# Fitting an antibody to ribosomal protein bL21

A glutamate in a surface loop, ringed by antibody side chains, marks this site on the target, large ribosomal subunit protein bL21 of Thermus thermophilus. Every structure and binding verdict here comes from computation, not measurement.

Target sequence: MFAIVKTGGKQYRVEPGLKLRVEKLDAEPGATVELPVLLLGGEKTVVGTPVVEGASVVAEVLGHGRGKKILVSKFKAKVQYRRKKGHRQPYTELLIKEIRG

Starting antibody Fv: VH: EVQLVQSGAEVKKPGASVKVSCKASGYTLTNSYIHWVRQAPGQGLEWIGGINTLLGTTKYRQKFQGRVTMTADTSTSTVYMELSSLRSEDTAVYYCARQTEIIIRYFLSRALGVWGQGTLVTVSS VL: DVQVTQSPSSLSASVGDRVTITCRSSQSRKYVTGKYGLSWYLHKPGKAPQLLIYEASKRASGVPDRFSGSGSGTDFTLTISSLQPEDFATYYCMQTVFNEYTFGQGTKVEIK

Modelled complex:
Amino acid sequence: MFAIVKTGGKQYRVEPGLKLRVEKLDAEPGATVELPVLLLGGEKTVVGTPVVEGASVVAEVLGHGRGKKILVSKFKAKVQYRRKKGHRQPYTELLIKEIRG
Amino acid sequence: EVQLVQSGAEVKKPGASVKVSCKASGYTLTNSYIHWVRQAPGQGLEWIGGINTLLGTTKYRQKFQGRVTMTADTSTSTVYMELSSLRSEDTAVYYCARQTEIIIRYFLSRALGVWGQGTLVTVSS
Amino acid sequence: DVQVTQSPSSLSASVGDRVTITCRSSQSRKYVTGKYGLSWYLHKPGKAPQLLIYEASKRASGVPDRFSGSGSGTDFTLTISSLQPEDFATYYCMQTVFNEYTFGQGTKVEIK
Repeated sequence: MFAIVKTGGKQYRVEPGLKLRVEKLDAEPGATVELPVLLLGGEKTVVGTPVVEGASVVAEVLGHGRGKKILVSKFKAKVQYRRKKGHRQPYTELLIKEIRG
Repeated sequence: EVQLVQSGAEVKKPGASVKVSCKASGYTLTNSYIHWVRQAPGQGLEWIGGINTLLGTTKYRQKFQGRVTMTADTSTSTVYMELSSLRSEDTAVYYCARQTEIIIRYFLSRALGVWGQGTLVTVSS
Repeated sequence: DVQVTQSPSSLSASVGDRVTITCRSSQSRKYVTGKYGLSWYLHKPGKAPQLLIYEASKRASGVPDRFSGSGSGTDFTLTISSLQPEDFATYYCMQTVFNEYTFGQGTKVEIK
């Protein structure tokens, strides 16, 4: 069984045991979170409207980090100006523990 | 707009069973989680359990495990709670309520937003 | 298991008074989003319970702004800034975790 979950404005296909990076959550490592379920998949598909009510994906917060540095370029008209700003997207790593329905 | 309408009051003897119905009006119960909550005279609100109307899965408070059965009939938009082996302590007003779920940024917010009018069950000798 | 304790169990107040009710929600797991399952209800005899506050602090539709909620973690508060005649009732906080619901014991607000 798998689920489609929503967090941080993005959707993810998950199943128990998956490690998943999501947009940073305000949560301590070791904490347990419940993620909203848009769809439950398996032998039959259950589609939410917009969520499958009562369903959740239970996950453990493993920790936080920042992604690889991404160059953000700014350009000025008619002058070559390359000012590269480092940007590293904050993320939370989750261990998917359980899909509840 | 959205309403839960419960069956009428019941008078039962100890040892009997009661089955209370909760019918949705203004929407269908194809994707809902319905809970049952009671209040005995002089007591607070007490959660009994709930049913996922799509999957038929149930969760009961431990003290009711073995005495309560919750079922759903989505074709009639009705859920039922049956409580067996009634005792005088089971005299109460029984409410059904619909779980409300809202996605708030990263998480769900859950509460009981829509309530039935209540059903008085009296258990007396 | 989740334990929910309200304080006080009852109080007497006059119309116009500021009323504060506290709720402590103890959870068996470290659950980051406890406030997202914390709600407050008003209940009068003969009527269905009415949702007042969800997500610890958000007013439900149609609820007057004299009602406010606050708190996070394990400690939450319902405040009625200026008590009205229709506010004499019993108030409950409730915590849900994994579709299990636990009510506090209630706080009866009575006319002084």

Numbering runs sequentially along each chain. Antibody residues are marked VH or VL, and unmarked residues belong to the target. Each mutant is compared with the current lead, initially the starting antibody.

## 1. VH S32A, VH T53P and VH Q99A

VH S32 grazes target E53, VH Q99 grazes E53 and G54, and VH T53 has no stable contact. Do these substitutions leave binding intact?

No, they severely impair predicted binding and are dropped. The mutant cannot be placed reliably on the target, so its contacts offer no explanation.

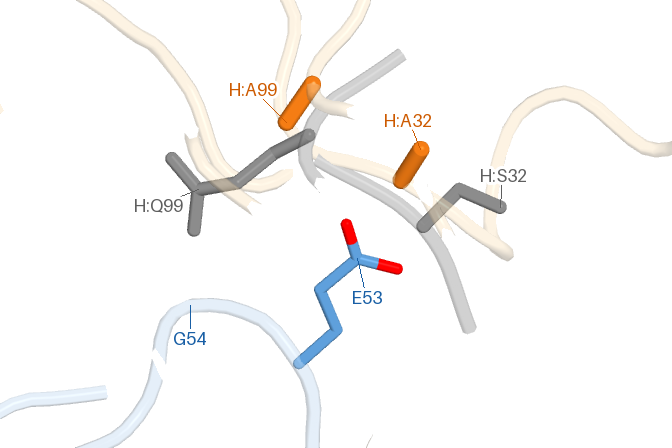
VH Q99A and VH S32A, old side chains gray and new ones orange, beside target E53 and G54 in blue. Each close-up shows one of several predicted models, with close polar atoms joined by dashes; some don't hold up in repeat predictions, and the text doesn't count them.

## 2. VH I104G, VL Y31N and VL G34P

Of these residues, only VL Y31 in CDR-L1 steadily touches the target, at T32. What do the substitutions do to the strength of the complex?

They are predicted to strengthen it, and this mutant becomes the current lead. VL N31 hydrogen-bonds to the G30 backbone and pairs backbones with T32. A small polar residue may suit this exposed strand, although no substitution can be credited alone.

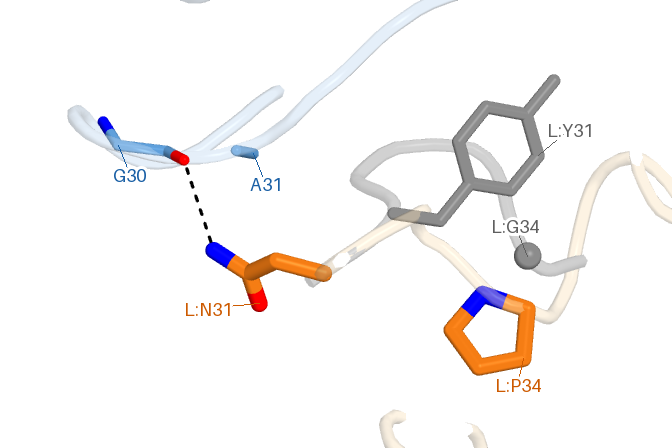
VL Y31N and VL G34P near target G30 and A31, with the old binder overlaid on the new pose.

## 3. VH F107Y

VH F107 in CDR-H3 rests against L25 and V33. Is binding preserved, improved or reduced with tyrosine?

Predicted binding is preserved, and the current lead stays. The ring keeps its hydrophobic partners and adds a hydrogen bond to the D26 backbone, which may only repay the cost of displacing water.

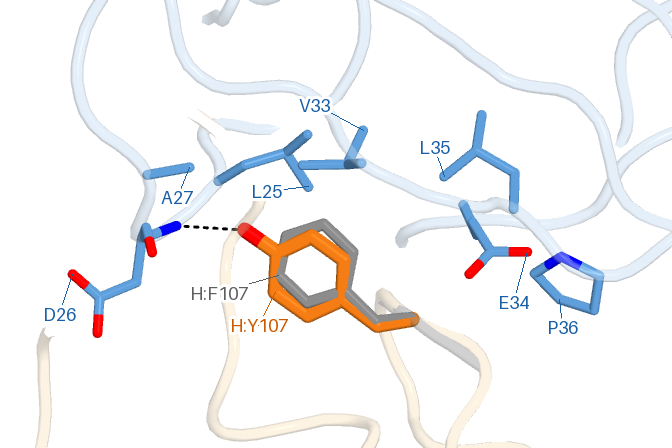
VH F107Y among target L25, D26 and V33.

## 4. VH R105P

VH R105 in CDR-H3 hydrogen-bonds to G8 and forms a salt bridge with E23. Would proline strengthen the grip?

No, modelled binding stays roughly where it was, so proline is not adopted. The backbone bond to G8 survives without the salt bridge, suggesting that the charge contributes little.

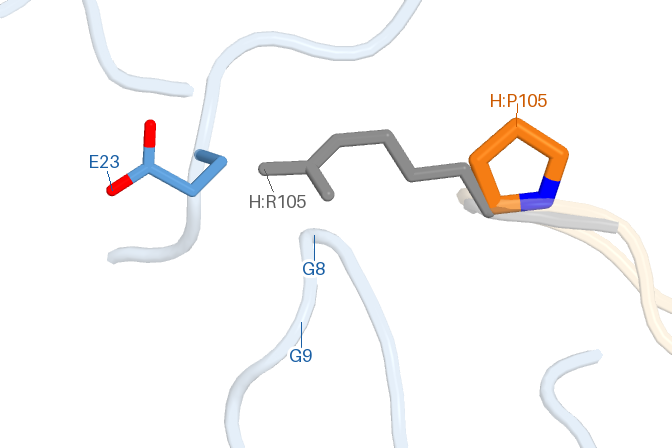
VH R105P beside target G8, G9 and E23.

## 5. VH F107Y and VL T33P

VH F107 lies against L25 and V33, while VL T33 brushes T32. With both replaced, would the antibody hold on more firmly?

No, less firmly by prediction, and the pair is dropped. Tyrosine again reaches D26 and proline skims it, but VH N31 loses its bond to T49. Since tyrosine alone is neutral, proline probably fits poorly in this version of the antibody.

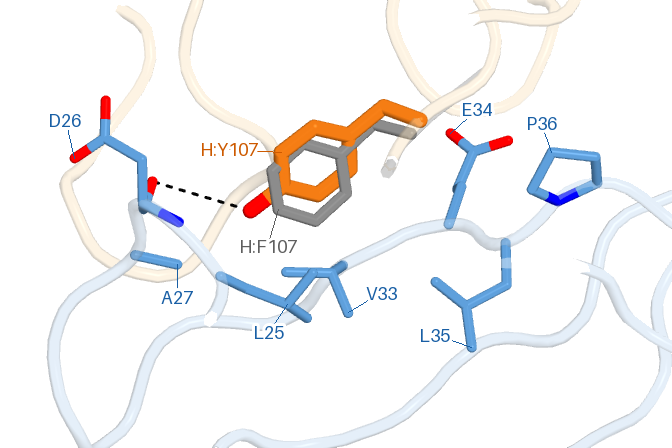
VH F107Y with target L25, D26 and V33.

## 6. VH R98N

VH R98, at the base of CDR-H3, forms a salt bridge with E53. Would asparagine be a gain or a loss?

A large predicted loss, so arginine stays. No dependable binding arrangement emerges. Short, neutral asparagine presumably cannot replace the charge pairing or the support arginine gives the loop.

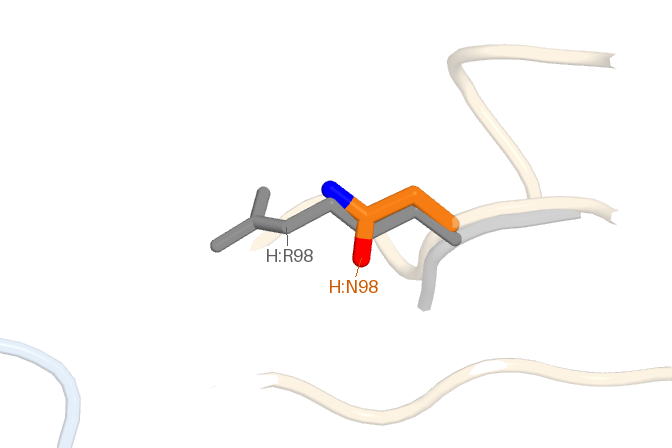
VH R98N, with the old binder overlaid on the new pose.

## 7. VH T57Y

VH T57 in CDR-H2 only grazes G101. Does tyrosine leave binding intact?

Yes, computed binding is essentially untouched, and the current lead stands. Tyrosine hydrogen-bonds to the G54 backbone while VH L55 leaves V46, so gains and losses may cancel.

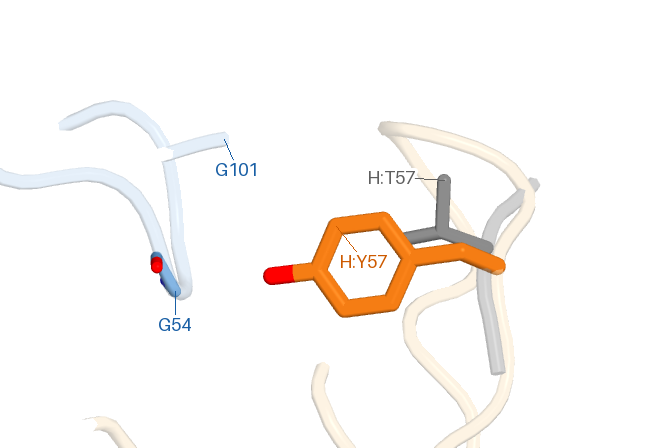
VH T57Y near target G54 and G101.

## 8. VH Y33N and VL F98E

VH Y33 covers G54, and VL F98 lies across E34, V58 and R100. What does replacing both rings do to the complex?

It weakens predicted binding greatly, and both rings stay. VL E98 gains a salt bridge with R100 but loses V58, while VH N33 scarcely reaches E53 and G54. Charge pairing apparently cannot offset the lost packing, though neither substitution is isolated.

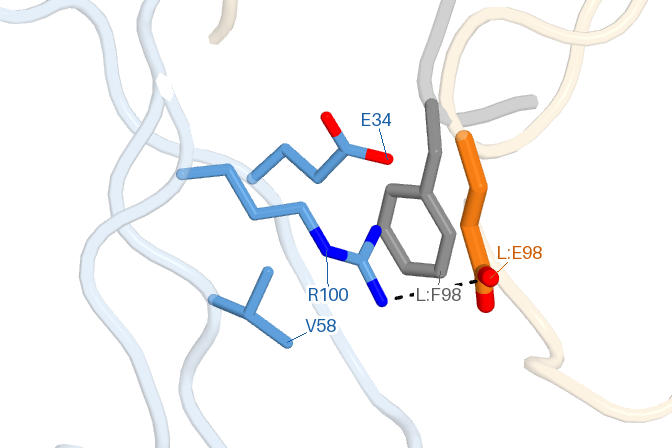
VL F98E against target E34, V58 and R100.

## 9. VL Y36H

VL Y36 in CDR-L1 lightly touches D26. Is binding preserved, improved or reduced with histidine?

Predicted binding is probably reduced, so histidine is passed over. It makes no lasting contact, and VL N31 loses its bonds to G30 and T32, perhaps because this version of the loop shifts.

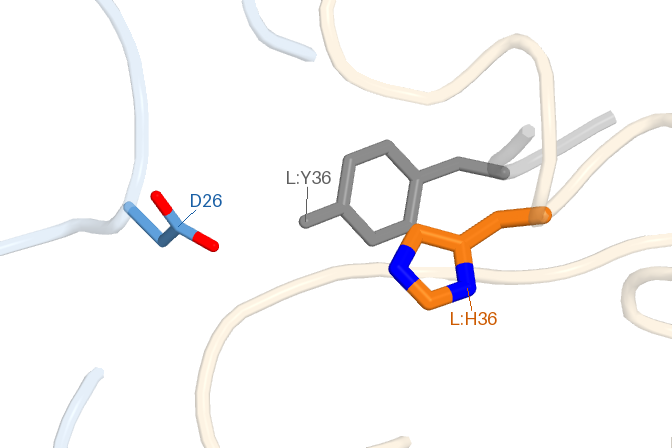
VL Y36H near target D26.

## 10. VH G56D, VH F107Y and VH A111V

VH F107 contacts L25 and V33, whereas the other two lack steady partners. Would these substitutions strengthen the grip?

Yes, modelled binding strengthens, and all three carry forward. VH Y107 and VL Y36 both hydrogen-bond to the D26 backbone, and VH K59 no longer sits near the like-charged R100. Tyrosine alone is neutral, so VH D56 or VH V111 probably helps indirectly, since neither holds the target.

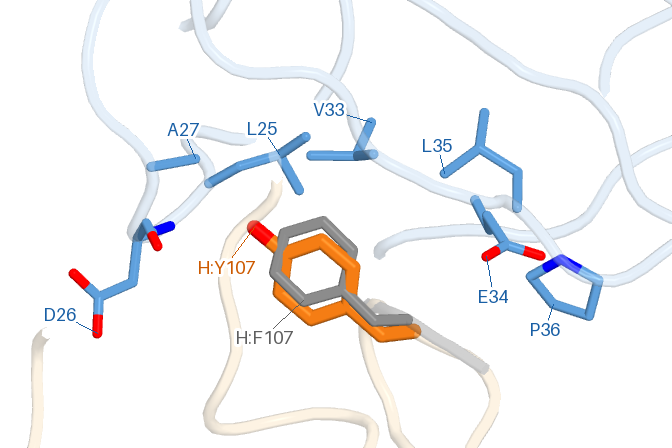
VH F107Y beside target L25, D26 and V33.

## 11. VH R105P

VH R105 still engages G8 and E23. With proline here, would the current lead hold on more firmly?

Yes, more firmly by prediction, and proline is kept. It merely brushes T7 and L25, but VH N31 regains backbone partners at V51 and E53, and VH I103 meets P36. Proline was neutral earlier, so any benefit from stiffening the loop seems to depend on the intervening substitutions.

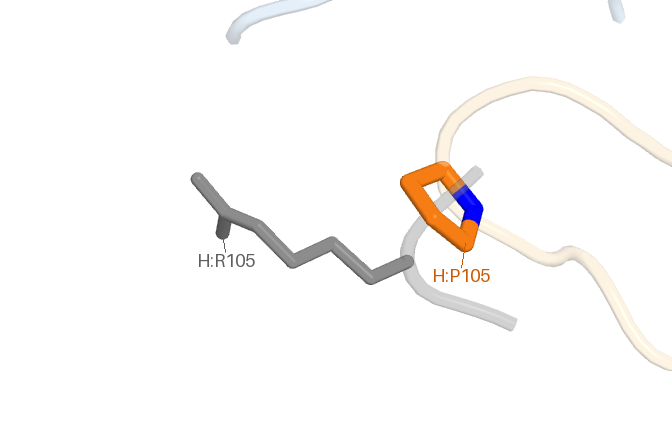
VH R105P, with the old binder superimposed on the new pose.

## 12. VH Y107K

VH Y107 now pairs its backbone with that of E34. Would lysine be a gain or a loss?

Probably a loss in computed binding, so tyrosine stays. Lysine only skims E34 and P36, and neighbouring VH Y106 loses contacts with D26, A27 and V33. Tyrosine may help position that neighbour.

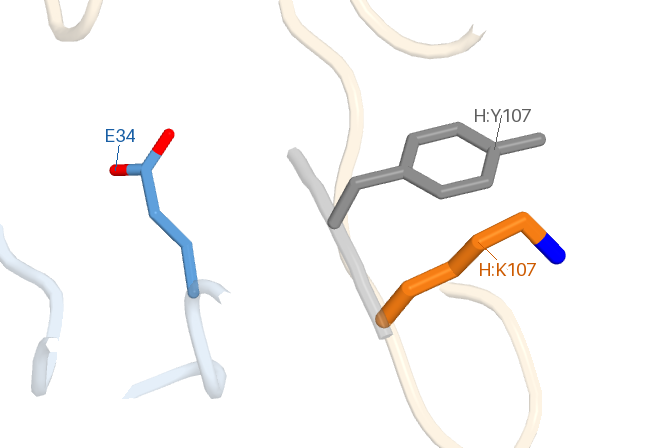
VH Y107K beside target E34.

## 13. VH Y107F and VH V111G

VH Y107 bonds to the E34 backbone, while VH V111 has no stable target contact. Do these substitutions leave binding intact?

No, they sharply impair predicted binding and are discarded. Phenylalanine settles against L25 and V33, while VH N31 and VH Y106 lose hydrogen bonds. Glycine may loosen CDR-H3, but its effect cannot be separated from that of the missing hydroxyl.

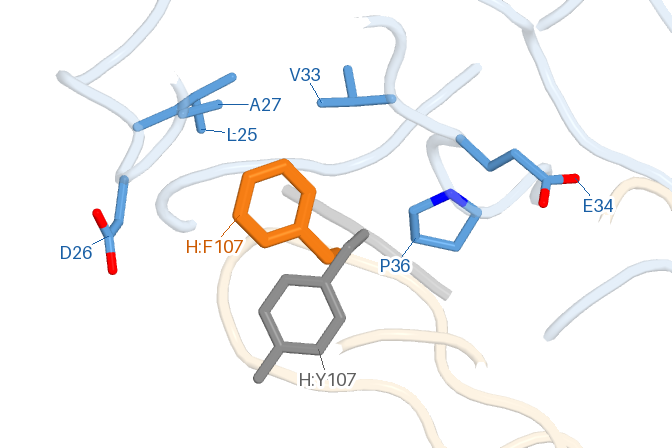
VH Y107F near target L25, V33 and E34, with the old binder overlaid on the new pose.

## 14. VH L108V

VH L108 in CDR-H3 leans on P36 and S56. What does valine do to the strength of the complex?

It is predicted to strengthen it slightly, and joins the current lead. Valine keeps P36 and releases S56, while VH L55 reaches L40. The shorter side chain may let the surfaces settle together.

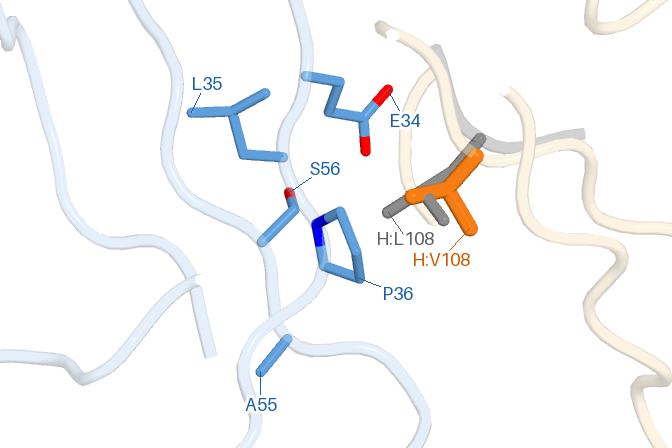
VH L108V near target E34, P36 and S56.

## 15. VL T33P and VL Y36H

Neither CDR-L1 residue now touches the target steadily. Is binding preserved, improved or reduced when both change?

Modelled binding is slightly improved, and both are kept. Neither gains a stable contact, but VL N31 gains packing and a hydrogen bond at G30. Given their earlier setbacks, they probably shape the loop in a way that depends on each other or the surrounding sequence.

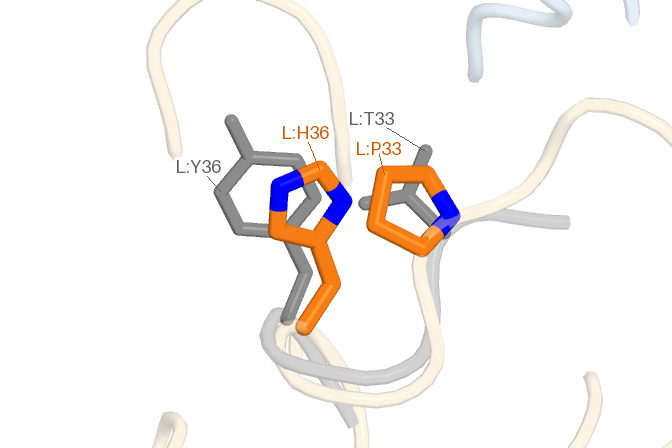
A close view of VL T33P and VL Y36H.

## 16. VH R110N

VH R110 in CDR-H3 forms a salt bridge with E34, rests on G54 and hydrogen-bonds to the A55 backbone. Would asparagine strengthen the grip?

No, the predicted grip is far weaker, and arginine remains. Asparagine holds none of those partners, and VH N31 lets go of V51 and E53. Both length and positive charge are likely to matter here.

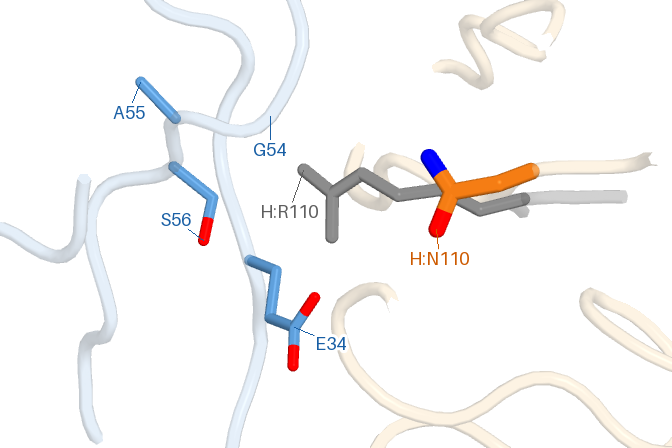
VH R110N near target E34, G54 and A55.

## What the predictions favor

The best design is mutant 15, predicted to bind far better than the starting antibody.

Its sequence: VH: EVQLVQSGAEVKKPGASVKVSCKASGYTLTNSYIHWVRQAPGQGLEWIGGINTLLDTTKYRQKFQGRVTMTADTSTSTVYMELSSLRSEDTAVYYCARQTEIIGPYYVSRVLGVWGQGTLVTVSS VL: DVQVTQSPSSLSASVGDRVTITCRSSQSRKNVPPKHGLSWYLHKPGKAPQLLIYEASKRASGVPDRFSGSGSGTDFTLTISSLQPEDFATYYCMQTVFNEYTFGQGTKVEIK

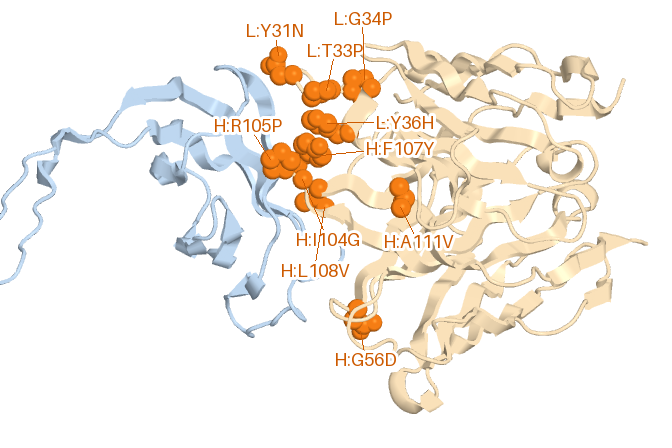
The whole final complex, with the target pale blue, the binder pale orange and side chains that differ from the start as orange spheres.

The predictions favor arginine at VH 110, facing target E34, and at VH 98, although the latter's bridge to E53 is not among the final contacts. Asparagines at VH 31, VH 52, VL 31 and VL 99 supply hydrogen bonds to exposed target backbone.

Aromatic packing comes from VH Y33 over G54, VL F98 against V58 and R100, and VH Y106 across L25, A27 and V33. Aliphatic VH L54 and VH L55 cover V46 and V52, while VH I103 and the compact VH V108 meet P36. Proline at VH 105 and tyrosine at VH 107 suit the final loop, though neither helped when first tried alone.

The predictions argue against shortening either arginine to asparagine, making VH Y33 and VL F98 polar together, or combining the substitutions of mutant 1. They also disfavor VH Y107F with VH V111G, and probably lysine at VH 107. An added hydrogen bond or salt bridge does not by itself ensure better predicted binding.